On bovine Spermadhesin-1, the surface this binder covers is a stretch of beta strands and neighboring loops, including the target's N-terminal segment. It mixes hydrophobic side chains with polar and charged ones. The binder is a 75-residue minibinder with three helices, the first two facing the target. All structures and binding outcomes here are computed predictions, not measurements.

Target: MDWLPRNTNCGGILKEESGVIATYYGPKTNCVWTIQMPPEYHVRVSIQYLQLNCNKESLEIIDGLPGSPVLGKICEGSLMDYRSSGSIMTVKYIREPEHPASFYEVLYFQDPQA

Starting design: SLSAEERAMLRQRTLIYLGLIRRALNQGDSPIYIRTLKKVLRYYASEWARAVADAGIDSPELRRVLRQVREAVAQ

Here is the predicted structure of the unmutated complex.
């Protein structure tokens, strides 16, 4: 049976063909997940529903390794979808220290190159 | 054992993912996206079912929704 990893630690390197990044409820305020797929695949990120406190929190979708161009910096919305140009995508969550983390759930999966 | 609020949230997420799968099928979204949605749906449906059982609740709604989950996953 295929298992879908749920990643709730603050950041890390993610290499499964699909999975979920979900809220880290611990004390760290800046979490960075780098999704690395085999070279023949793009990375897709899909966020079905997001309602952060836009003054205190954000998610950042980055096309590549940390420091690469930003595809979006978001705090609210529905049915948001991002596709990397290569085989790597980075998701970054930031919150202010005194604000508790809100619920977020980011789906990621391989997307074969066309 | 989960709280009533936590059970309600699992119910809500189960219902949301059921709807997302139907929308994705109607739009002809990619098979890997739909398979990913199905895996998330199974996770939430399983967690909701466990939370209801642990609380000793008889839930006709859970039985109806689990039938819908099985049907959606089979598509």

In trial 1, would T36V, V40Q, R42L and Y44W together strengthen the binder's grip on the target?

Result: Yes, predicted binding strengthens, and all four substitutions are carried forward. On helix 2, V36 keeps threonine's contact with target L107 and adds L4 and F109. Q40 also keeps target L107, while reaching L4 and hydrogen bonding to E105. L42 meets target W3, where arginine had no steady partner. W44 gives up tyrosine's hydrogen bond to target R6, keeps one to E105 and adds packing against F103. Broader hydrophobic coverage probably helps, though no single substitution can take the credit.

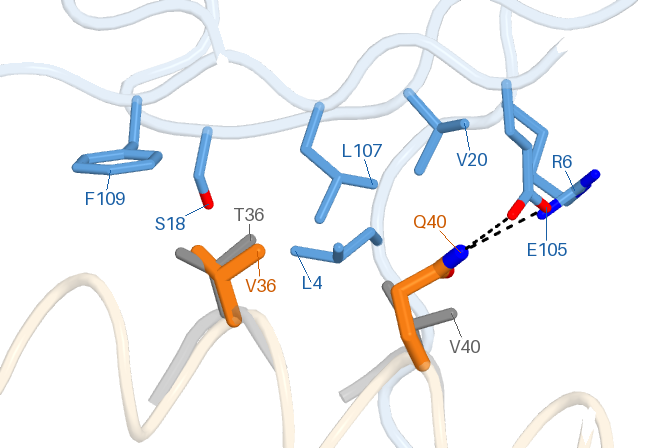
V40Q and T36V, with old side chains in gray, new ones in orange, and target residues including L4, E105, L107 and F109 in blue. Throughout, dashed lines are the polar contacts of just the one model drawn; the text goes by what most predictions agree on, which may be fewer bonds.

In trial 2, does Y43Q leave binding increased, decreased or unchanged?

Result: Greatly decreased in the prediction, so tyrosine stays. On helix 2, Y43 rests against target W3 and R6. With glutamine, the binder has no reliable placement on the target, which suggests that the ring provides important packing.

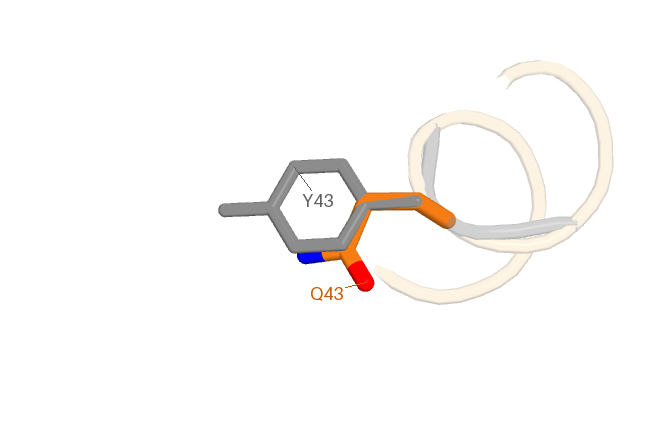
Y43Q, with the old binder laid onto the new pose.

In trial 3, does S46D weaken or strengthen the grip?

Result: Neither, the modelled grip is essentially unchanged, and serine stays. Both side chains touch target W3 from helix 2, and the added negative charge appears to bring no advantage.

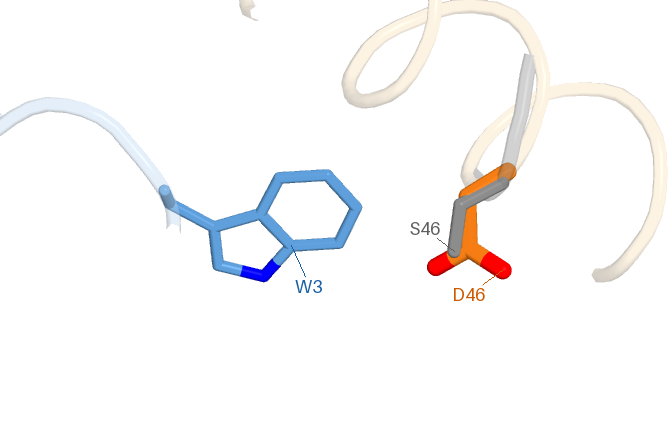
Binder S46D beside target W3.

In trial 4, does the I21V variant bind less well than the best design so far?

Result: No, it is predicted to bind better, and V21 is kept. Neither isoleucine nor the smaller valine makes steady contact with the target from this helix 1 position, so the contacts do not explain the gain.

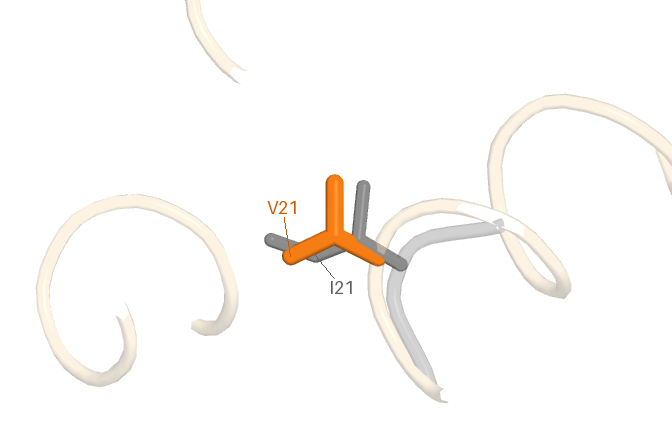
A close-up of I21V.

In trial 5, what do Q27L, Y33F, A72V and V73I do to binding?

Result: They impair predicted binding and are dropped. On helix 2, Y33 hydrogen bonds to target Q48 and lies against F109. Phenylalanine packs against target S46, Q48 and F109 but lacks the hydroxyl for that bond. This loss is a plausible cause, although position 27 on helix 1 and positions 72 and 73 on helix 3, all without steady target contacts before or after, could act indirectly.

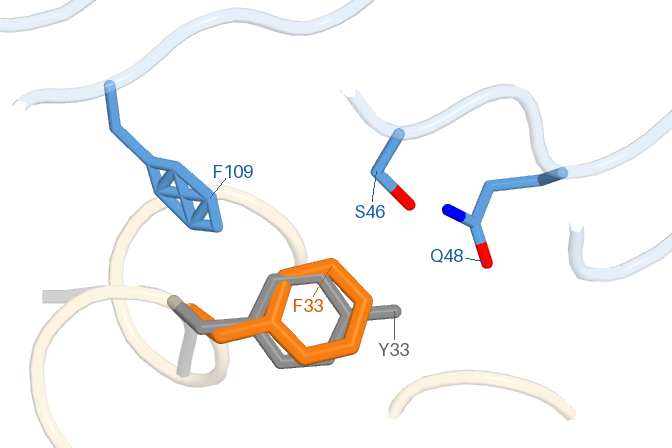
Y33F with target S46, Q48 and F109.

In trial 6, would D29E tighten the binder's hold?

Result: No, computed binding stays roughly where it was, and aspartate remains. This loop substitution keeps the charge, and neither residue engages the target steadily. Elsewhere, binder I32 gains target P112 and binder Y43 hydrogen bonds to target R6, while binder L42 loses target M1.

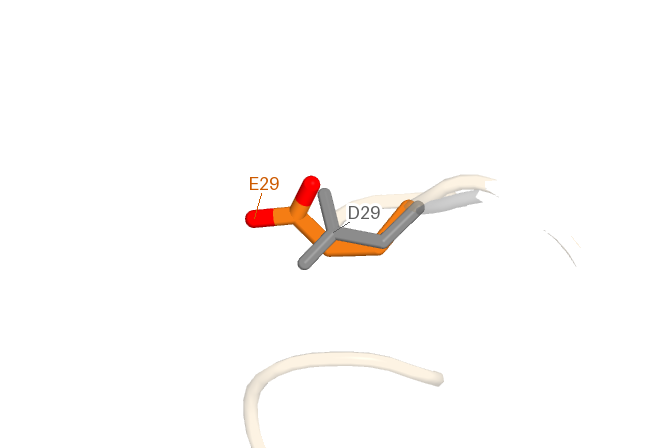
A close-up of D29E.

In trial 7, is binding increased, decreased or unchanged by R13M, R23Y, V36W and W44Q?

Result: Predicted binding is sharply decreased, and none is kept. Beforehand, helix 1's R13 touches target F103 and its R23 grazes target L79. On helix 2, V36 sits among target L4, L107 and F109, and W44 engages target F103 and E105. The variant cannot be placed with confidence. Tryptophan may crowd position 36, and glutamine removes a ring at 44, but these effects are not separated.

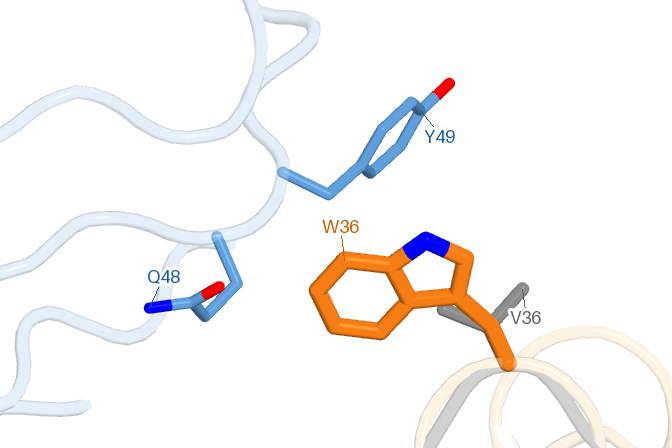
V36W, with the old binder laid onto the new pose and target Q48 and Y49 drawn.

In trial 8, does K39W loosen or tighten the grip?

Result: It loosens the predicted grip, so lysine stays. On helix 2, K39 hydrogen bonds to the backbone of target D2 and packs against L4. Tryptophan touches target D2, W3 and L4 but loses that bond, and binder Y33 loses its bond to target Q48. The bulky ring may shift the helix at the expense of these polar contacts.

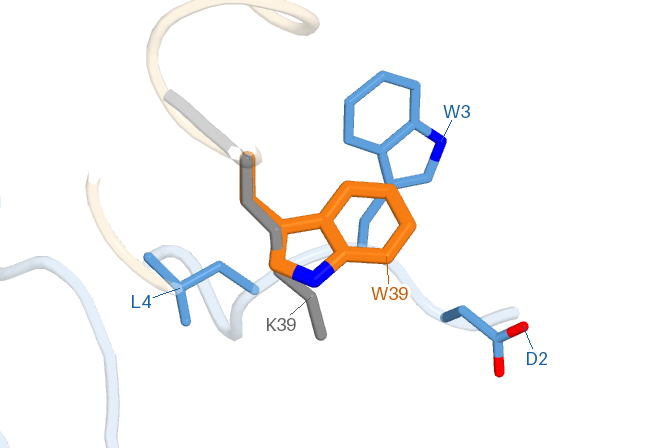
K39W with target D2, W3 and L4.

In trial 9, does the L20A variant bind less well than the best design so far?

Result: No, it is expected to bind better, and A20 is carried forward. Like leucine, alanine touches target Q48 from helix 1. Binder I16 now reaches target Y49, binder R23 settles against target L79, and binder Y33 adds a hydrogen bond to target S46, although binder V36 loses target F109. The smaller side chain probably lets its neighbors sit closer to the strands.

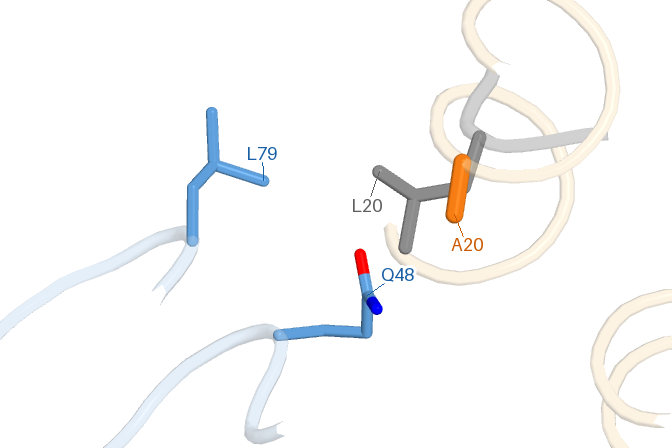
L20A with target Q48 and L79.

In trial 10, what does R13M do to binding?

Result: It leaves predicted binding about the same, and arginine stays. Either residue lies against target F103 from helix 1, suggesting that this contact relies more on a long side chain than on charge. It also makes R13M an unlikely sole cause of the drop in trial 7, though the surrounding design differs.

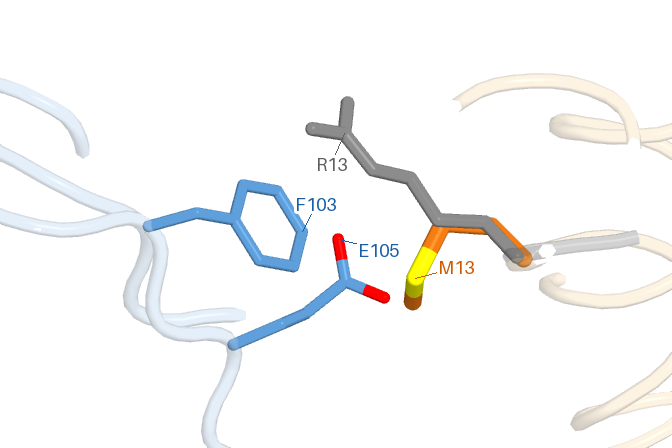
R13M with target F103 and E105.

In trial 11, would D54E strengthen the grip?

Result: No, modelled binding holds roughly level, and the substitution is not kept. Neither acidic side chain has a steady target partner at this helix 2 position. Binder I32 picks up target P112, with no evident benefit.

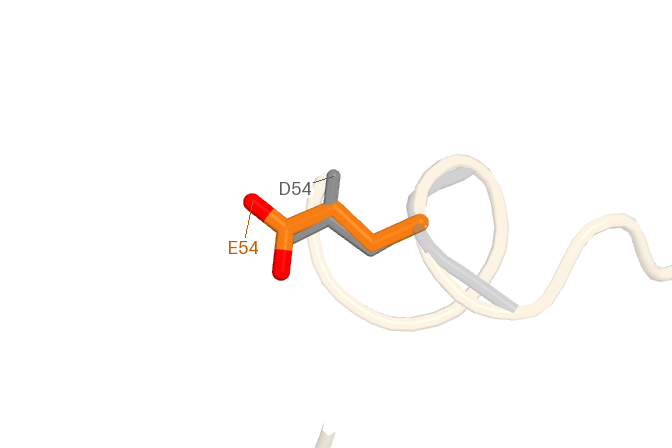
A close-up of D54E.

In trial 12, do P31A, V36L, Y43F and W44H leave binding increased, decreased or unchanged?

Result: Essentially unchanged in the prediction, so these helix 2 substitutions are set aside. Position 31 has no steady target contact either way. L36 adds target G19 and F109 to valine's L4 and L107. F43 keeps target R6 but trades W3 for M1, and H44 preserves the contact with target F103 and the hydrogen bond to E105. Binder K39 loses its bond to target D2, so gains and losses may cancel.

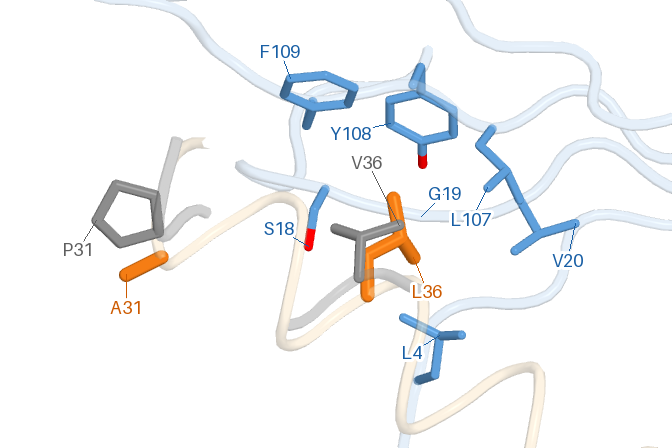
V36L and P31A, with target residues including L4, G19, L107 and F109.

In trial 13, do R13F, V36S, L37N and Q40H weaken or strengthen the binder's hold?

Result: They greatly weaken the predicted hold and are discarded. In the best design so far, R13 on helix 1 meets target F103. On helix 2, V36 covers target L4 and L107, L37 touches target Q48, and Q40 packs against target L4, V20 and L107 while hydrogen bonding to E105. The variant has no dependable pose, so its contacts are unknown. Making positions 36 and 37 polar plausibly undermines packing, but any of the four could contribute.

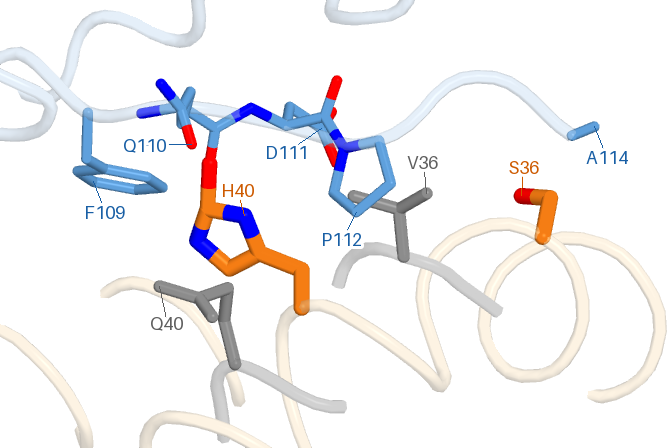
Q40H and V36S, with the old binder laid onto the new pose and target residues including F109, Q110 and P112.

In trial 14, does the variant with G19Q, V36L, W44H and A72V bind less well than the best design so far?

Result: No, it is predicted to bind about as well, and the substitutions are not carried forward. Binder positions 19 on helix 1 and 72 on helix 3 remain without steady target contacts. L36 again adds target G19 and F109, and H44 retains target F103 and the bond to E105. Binder R23 loses target L79 and binder L37 loses target Q48, which may offset the extra packing.

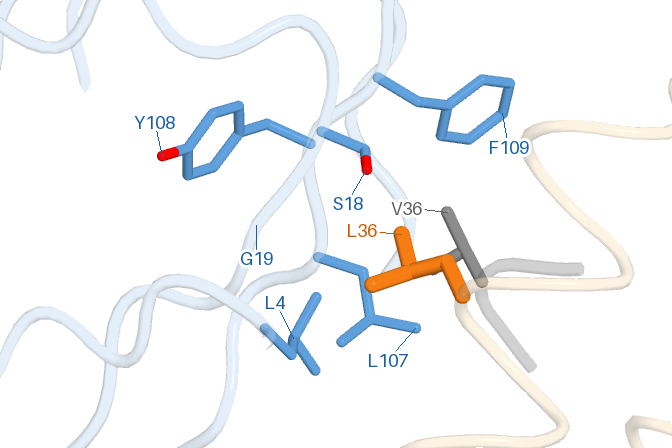
V36L with target residues including L4, G19, L107 and F109.

The overall best is the design from trial 9, carrying L20A, I21V, T36V, V40Q, R42L and Y44W. It is predicted to bind far better than the start, with a confidently modelled interface.

Final design: SLSAEERAMLRQRTLIYLGAVRRALNQGDSPIYIRVLKKQLLYWASEWARAVADAGIDSPELRRVLRQVREAVAQ

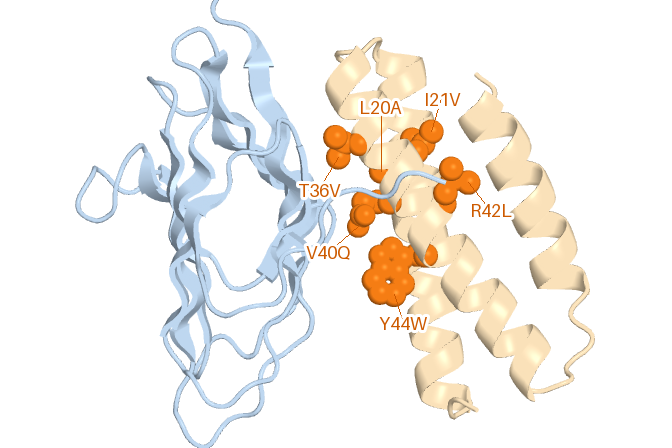
The final complex, with the target in pale blue, the binder in pale orange, and side chains that differ from the start as orange spheres.

The predictions favor a binder whose helix 2 combines hydrophobic packing with well-placed hydrogen bonds. That means valine or leucine at 36 over target L4 and L107, an aromatic ring at 43 against target R6, and a hydrogen-bonding ring at 44, tryptophan or histidine, for target F103 and E105. Lysine at 39 suits the backbone of target D2. Tyrosine at 33 for target S46 and Q48, glutamine at 40 for target E105, and leucines at 37 and 42 also fit, although, like 36 and 44, these positions are tested only in groups.

On helix 1, the predictions favor a small alanine at 20 facing target Q48 and valine at 21, and accept arginine or methionine at 13 against target F103. They argue against glutamine at 43 and tryptophan at 39 and, less certainly, against removing the hydroxyl at 33 or making 36 very bulky or polar.